Side-chain changes in a minibinder against 8-oxo-dGTP diphosphatase

The starting design is a helical minibinder of 67 residues, modelled against the 8-oxo-dGTP diphosphatase of the Microgenomates group. Its second helix lies across a site formed by a helical region of the target on one side and a strand on the other.

Target sequence: MAINTRPDIHEQVICANCFVRKGNKYLVLRRSQQKKYAPGVTHPVGGKVNLGENPFTAAVREVYEEAGIKVTNVRLEAILLEMRPVINEPYNWLIFHFSADYQEGETKETEEGELVWLTEEEYKKEKLFPSIIPVIEHIFNREKGTVFATFEYDDQKQNIIKETLDFCVVN

Starting binder sequence: SKYEKKAEYSDQYLQGKLRVAYQKLAKRAVEELGDTTGEKNQAAFYKRIQKMSHEELVDLLIELEAQ

Folding the sequences together gives this model.
């Protein structure tokens, strides 16, 4: 058992995602039904932020690596704190959601699932993470500011039992 | 119609919209009436909507958004 020598330091999983816009559609990944975590759930392209990497860089990198797409006009749409959202894992997740405009490239096949371009209305019909719902319209309507939110989950990590939403206005 | 449009949405989307609508109403009740019942019952409401059928979710969302 490791002794905690820095009790004032807290560990979190940090993720950066990006909703890439092309016209009235957004690039999302529909996870394979064979995935252990969140099978069939549709979410933006993204992934974990590397040690020493800021979330902006991570979001752009993940879009290129996973989808083969370069983007421009990156916006910070939301920062979500999810309190231990994964069953049997002790870490909170701090999630940066960006949006960006498609610049160039062609989507490539991935074993993670299916990359699809969906309108906002089509996306609302998908199986979704519960934490994204309060911010969908903010993101897709290009509303000013950044949404901050905290989500707490039940013991089975299936349901949000408490949430807060705050808006940070950017001039 | 509003019903037909909402009926096409996923359960996850409908449940999330219900959480937002519930929070809004609960907060308004505190601010306008000093009534904290909604805030105290939030977890129970969230748990209840997880057990609702798709049709129940659509009906409830229409009801809450009209308030």
């Amino acid at each position: 058992m490791a002794i905690n020598t820095r009790p004032d330091i807290h560990e979190q999983v940090i993720c950066a995602n990006c909703f890439v816009r092309k016209g009235n559609k957004y690039l999302v990944l529909r996870r394979s039904q064979q995935k252990k975590y969140a099978p069939g759930v549709t979410h933006p392209v993204g992934g974990k932020v590397n040690l020493g990497e800021n979330p902006f860089t991570a979001a752009v990198r993940e879009v290129y690596e996973e989808a083969g797409i370069k983007v421009t006009n990156v916006r910070l749409e939301a920062i979500l704190l999810e309190m231990r959202p994964v069953i049997n894992e002790p870490y909170n997740w701090l999630i940066f959601h960006f949006s960006a405009d498609y610049q160039e490239g062609e989507t490539k096949e991935t074993e993670e699932g299916e990359l699809v371009w969906l309108t906002e209305e089509e996306y609302k019909k998908e199986k979704l993470f519960p934490s994204i719902i309060p911010v969908i319209e903010h993101i897709f309507n290009r509303e000013k500011g950044t949404v901050f939110a905290t989500f707490e989950y039940d013991d089975q990590k299936q349901n949000i039992i408490k949430e807060t939403l705050d808006f940070c206005v950017v001039n | 119609s509003k019903y037909e449009k909402k009926a096409e949405y996923s359960d996850q989307y409908l449940q999330g919209k219900l959480r937002v609508a519930y929070q809004k109403l609960a907060k308004r009740a505190v601010e306008e009436l000093g009534d904290t019942t909604g805030e105290k019952n939030q977890a129970a409401f969230y748990k209840r909507i997880q057990k609702m059928s798709h049709e129940e979710l659509v009906d409830l969302l229409i009801e809450l958004e009209a308030q």

On the helical side, binder Glu8, Tyr9 and Ser10 meet target Glu121, Lys124 and Lys125, while binder Gln12 rests against target Lys127 and Leu128. Binder Tyr13 and Lys17 both reach target Ile133 and Glu137, and binder Val20 covers target Pro134. Toward the strand, binder Arg19 and Gln23 engage target Glu163. From the third helix, binder Tyr46 lies against target Ile160 and Ile161, and binder Gln50 against target Asn159.

All structures and effects described here are computed, and none has been confirmed by experiment. Each candidate is made by changing the binder in the best design so far.

1. Q50Y comes out ahead of the starting design in the prediction. The glutamine touches only target Asn159, whereas the tyrosine also lies against Ile160 and hydrogen-bonds to its backbone. A ring tipped with a hydroxyl plausibly suits a loop offering both nonpolar surface and exposed backbone. Binder Lys27 also gains a salt bridge to target Asp166, and Q50Y is carried forward.

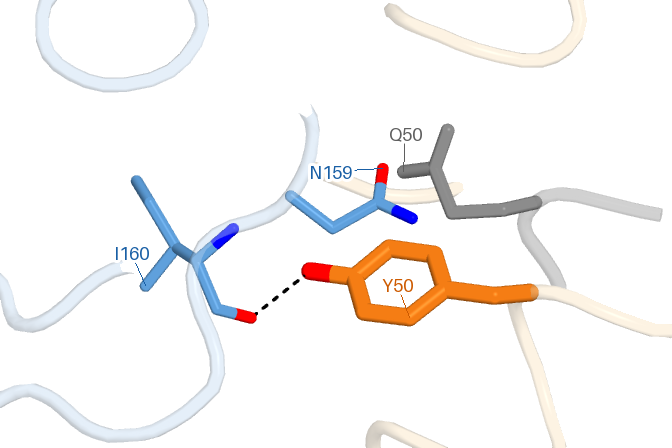
Q50Y beside target Asn159 and Ile160, with the old side chain in gray, the new one in orange and target residues in blue. These views use one predicted model apiece and draw its polar contacts as dashes; some don't hold up in repeat predictions, and the text doesn't count them.

2. For G16L, in the second helix, the predicted effect is strongly negative. Glycine only grazes target Ile133, while leucine presses against both Pro130 and Ile133. Binder Arg19 meanwhile loses its hydrogen bond to the target's Pro130 backbone, suggesting that the added bulk disturbs a close fit.

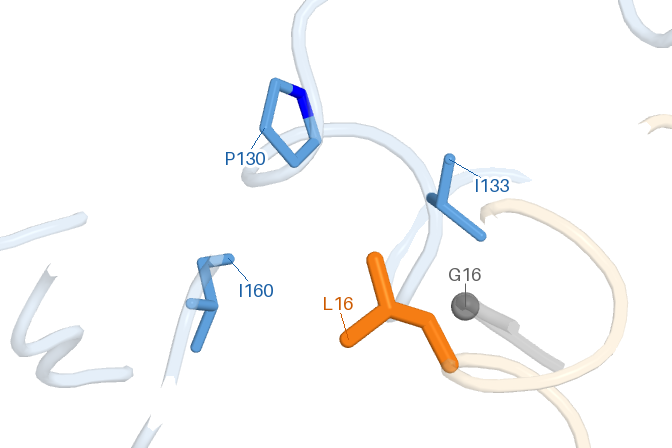
G16L with target Pro130, Ile133 and Ile160.

3. K17Y with Y46G comes out behind in the prediction. Tyrosine at 17 gives up the salt bridge to target Glu137 for glancing contact. Glycine at 46 abandons the target stretch from Ile160 to Glu163, including a hydrogen bond to Glu163. Either loss could account for the result.

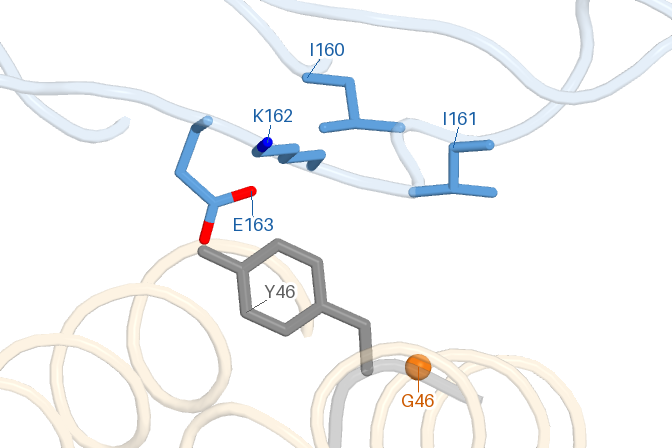
Y46G beside target Ile160, Ile161, Lys162 and Glu163.

4. Pairing Y9D with Y46F has a large negative predicted effect. The binder can no longer be placed reliably, so its new contacts are unknown. The changes remove the tyrosines that hydrogen-bond to target Glu121 and Glu163, and an aspartate near Glu121 might be repelled, but their contributions cannot be separated.

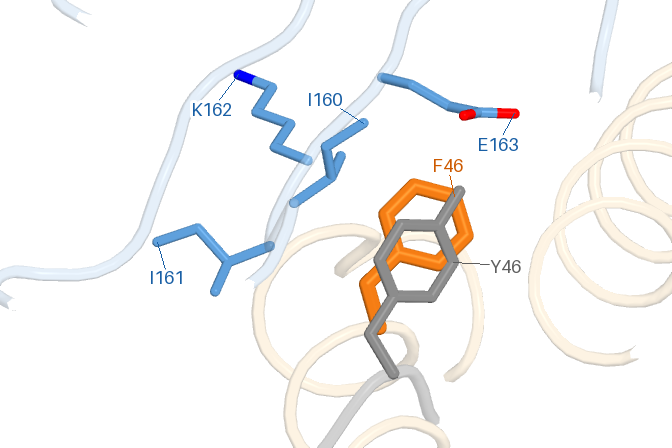
Y46F and the target stretch from Ile160 to Glu163.

5. The candidate carrying Q12K and Y46I falls far behind in the prediction. Position 12 trades a hydrogen bond to the backbone of target Leu128 for one to Asn159. Isoleucine at 46 retains only target Ile161, probably because a short, branched side chain lacks the tyrosine's reach along the strand.

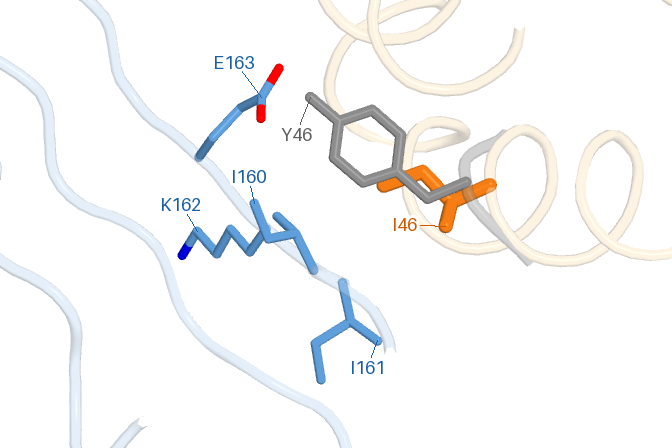
Y46I with target Ile160 through Glu163.

6. G16A and Y50E together have a strongly negative predicted effect. Glutamate at 50 keeps target Asn159 but loses Ile160. Alanine at 16 settles against target Ile133, and binder Arg19 again loses its bond to the target's Pro130 backbone. The parallel with G16L hints that even a methyl group is unwelcome here, although this pair does not isolate it.

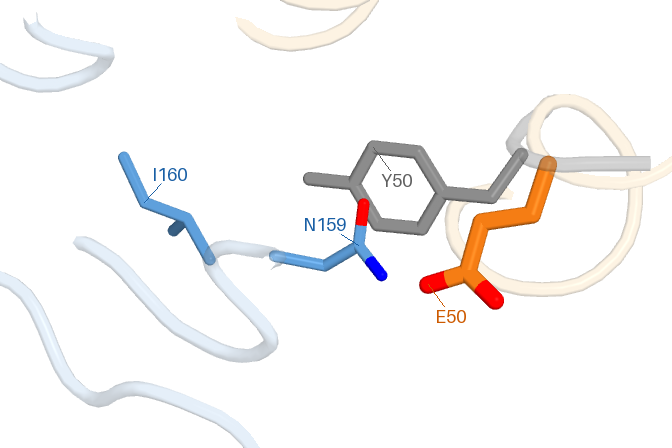
Y50E beside target Asn159 and Ile160.

7. With Q12I and Y13Q, the design comes out far behind in the prediction. No dependable arrangement of the complex emerges. Beforehand, binder Gln12 bonds to the backbone of target Leu128, and binder Tyr13 lies against target Lys124 and Ile133. Isoleucine cannot form a side-chain hydrogen bond and glutamine offers less nonpolar surface than a ring, so both changes may contribute.

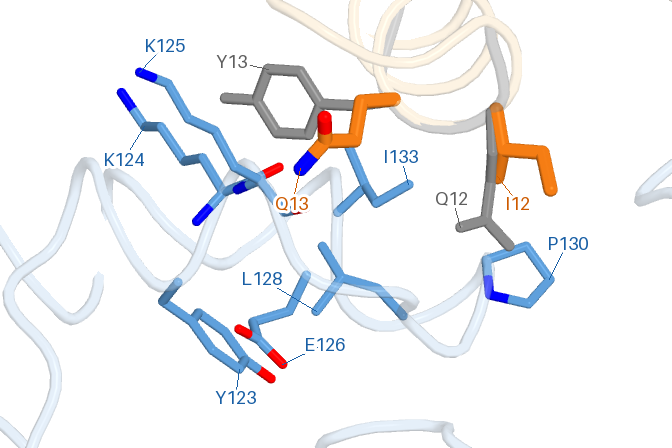
Q12I and Y13Q laid onto the earlier design's pose, near target Lys124, Leu128, Pro130 and Ile133.

8. The predicted effect of R19K is large and negative. Arginine links the backbone of target Pro130 to the carboxylate of Glu163 while leaning on Ile160; with lysine, the binder's placement becomes uncertain. Since both are positively charged, the likely difference is arginine's broad guanidinium group, which can bond to separated partners at once.

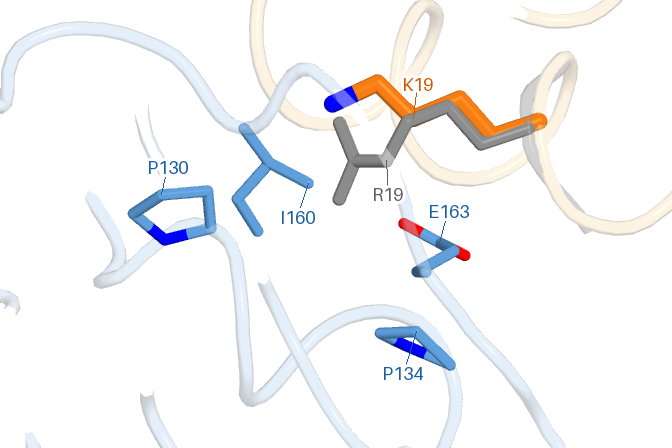
R19K among target Pro130, Pro134, Ile160 and Glu163.

9. R19Y combined with Y46L lands far behind in the prediction. Tyrosine at 19 reaches the backbone of target Glu163 but replaces neither the salt bridge nor the bond to Pro130. Leucine at 46, like isoleucine, touches only target Ile161. The loss of polar partners for the Glu163 side chain is a plausible cost.

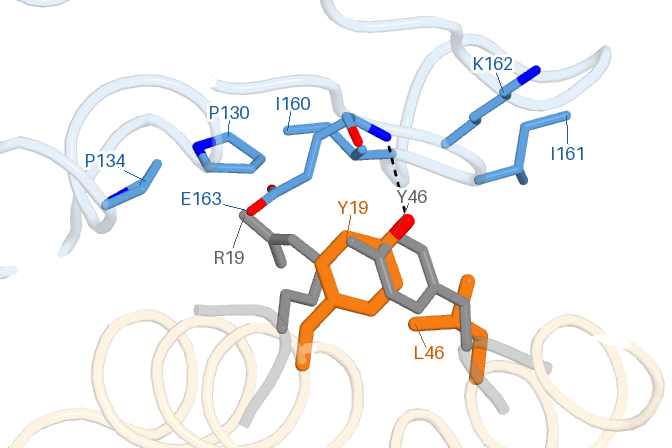
R19Y and Y46L with target Pro130, Pro134 and Ile160 through Glu163.

10. For K27M with Y50Q, the predicted effect is negative. Binder Lys27 bonds to the backbone of target Leu165 and pairs with Asp166, whereas methionine merely brushes Leu165. Restoring glutamine at 50 gives up target Ile160 and undoes the first candidate's change, which probably explains at least part of the decline.

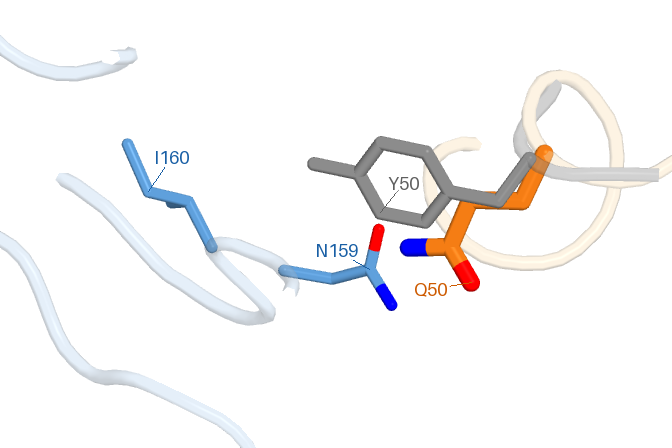
Y50Q next to target Asn159 and Ile160.

11. K17N puts the design far behind in the prediction. The short, neutral asparagine loses the salt bridge to target Glu137 and scarcely reaches Ile133, while binder Lys27 loses its pairing with target Asp166. Length and charge at 17 seem useful, though the missing Glu137 bridge cannot explain why this setback exceeds that of candidate 3, which also lacks it.

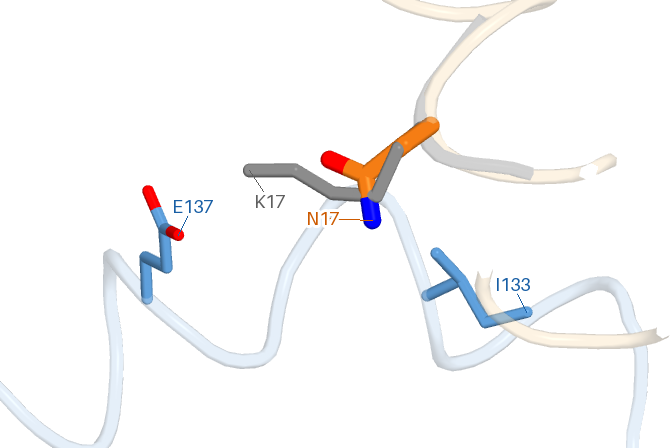
K17N with target Ile133 and Glu137.

12. V20P has a strongly negative predicted effect. Valine sits against target Pro134, but proline finds no lasting contact, and binder Gln23 and Lys27 both lose interactions with target Leu165. Proline lacks the backbone amide hydrogen that a helix relies on, so it may distort this part of the second helix.

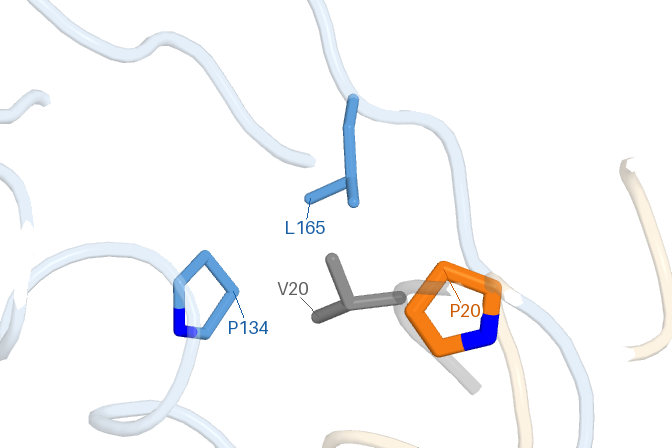
V20P near target Pro134 and Leu165.

13. R19H together with K27D comes out behind in the prediction. Histidine stays against target Ile160 and Glu163 without arginine's hydrogen bond or salt bridge. Aspartate at 27 loses hold of the target, as might be expected of an acid near its Asp166. The contacts do not explain why this pair costs less than R19K alone.

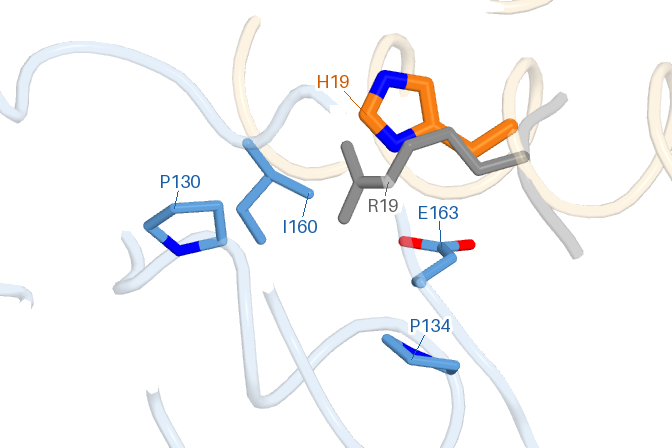
R19H among target Pro130, Pro134, Ile160 and Glu163.

14. The predicted effect of V20L with Q23R is positive. Leucine remains on target Pro134, and arginine lies along Glu163 and Leu165 without glutamine's backbone hydrogen bond. Farther away, binder Ser10 gains a bond between its backbone and that of target Lys124. The larger side chains may fill the interface better, though neither can be credited alone. Both changes are carried forward.

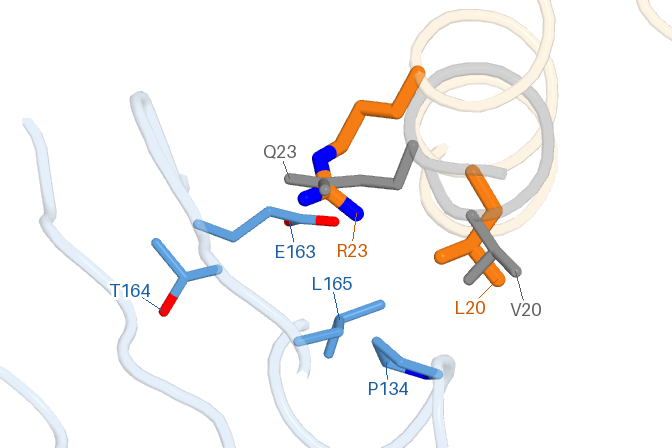
V20L and Q23R with target Pro134, Glu163, Thr164 and Leu165.

15. Q12Y with Q42R comes out about level in the prediction. Tyrosine touches target Lys127 and Leu128, as glutamine does. Position 42, previously at the fringe of the interface, gains a salt bridge to target Glu163 while binder Arg19 loses its own, so the arginines may simply exchange roles. The best design so far is unchanged.

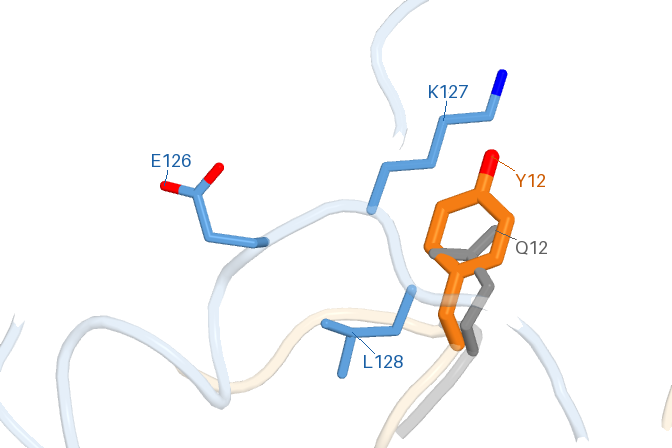
Q12Y beside target Glu126, Lys127 and Leu128.

16. K6Y with Q12Y comes out ahead in the prediction. Position 6, in the first helix, has no persistent target contact before or after, and position 12 keeps target Lys127 and Leu128 as neighbours. A ring may cover that loop better, but the contacts do not explain the gain, and Q12Y also appears in the level candidate 15. Both changes are kept.

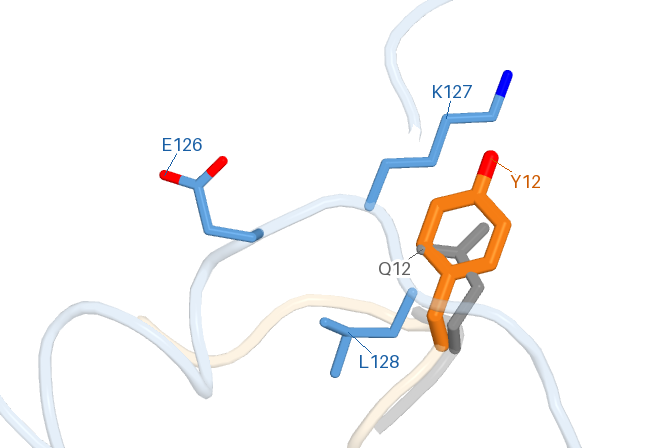
Q12Y against the target loop from Glu126 to Leu128.

17. For Y12N with H54Q, the predicted effect is negative. Asparagine bonds to the backbone of target Leu128 but leaves Lys127, and binder Tyr13 loses its hold on target Glu137. Position 54, in the fourth helix, makes no stable target contact with either residue. Position 12 is therefore the likelier cause, although it is not tested alone.

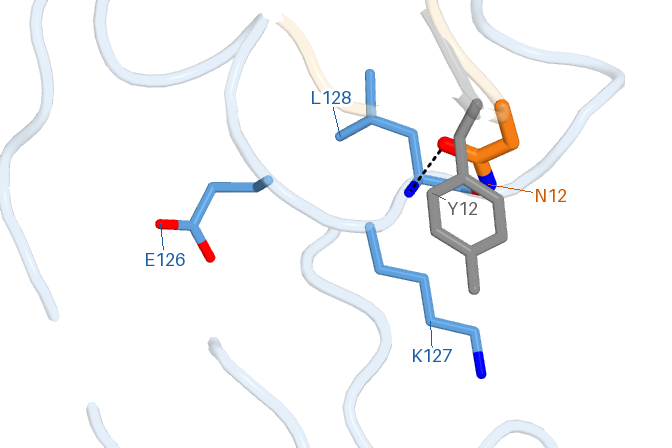
Y12N with target Glu126, Lys127 and Leu128.

The best design overall is candidate 16, which carries K6Y, Q12Y, V20L, Q23R and Q50Y. It comes out far ahead of the starting design in the prediction, and its interface is modelled with confidence.

Final binder sequence: SKYEKYAEYSDYYLQGKLRLAYRKLAKRAVEELGDTTGEKNQAAFYKRIYKMSHEELVDLLIELEAQ

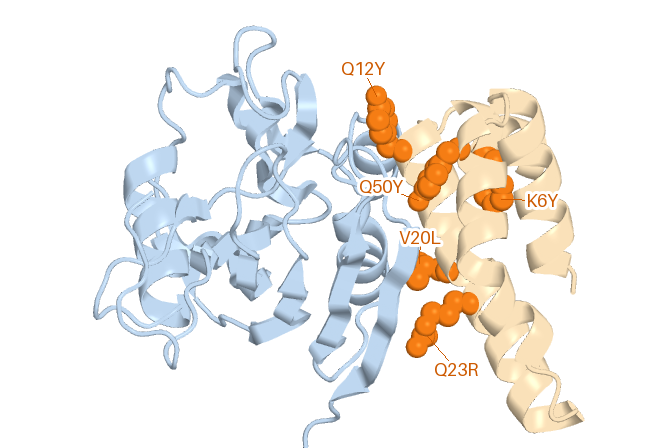
The final complex, with the target in pale blue, the binder in pale orange and side chains that differ from the start as orange spheres.

Against the target's helical side, the predictions favor a binder that keeps Glu8, Tyr9 and Ser10 around target Glu121, Lys124 and Lys125, although these positions are little tested. They favor Tyr13 over the nonpolar patch at target Ile133, and a long, positive side chain at 17 to pair with target Glu137. In the centre, they prefer glycine at 16, and arginine at 19 to join the target's Pro130 backbone to Glu163.

Along the strand and its preceding loop, the predictions favor tyrosines at binder positions 46 and 50, each combining nonpolar contact around target Ile160 with a hydrogen bond. Tyr50 is the only gain traced to a single change. Binder Leu20 on target Pro134 and binder Arg23 on target Leu165 are favored as a pair, as are binder Tyr6 and Tyr12, of which only Tyr12 steadily touches the target.

The clearest things to avoid in the binder, according to the predictions, are bulk at 16, a short neutral residue at 17, lysine in place of Arg19, and proline at 20. Candidates that replace Tyr9, Tyr13, Lys27 or Tyr46 also fall behind, though always alongside another change.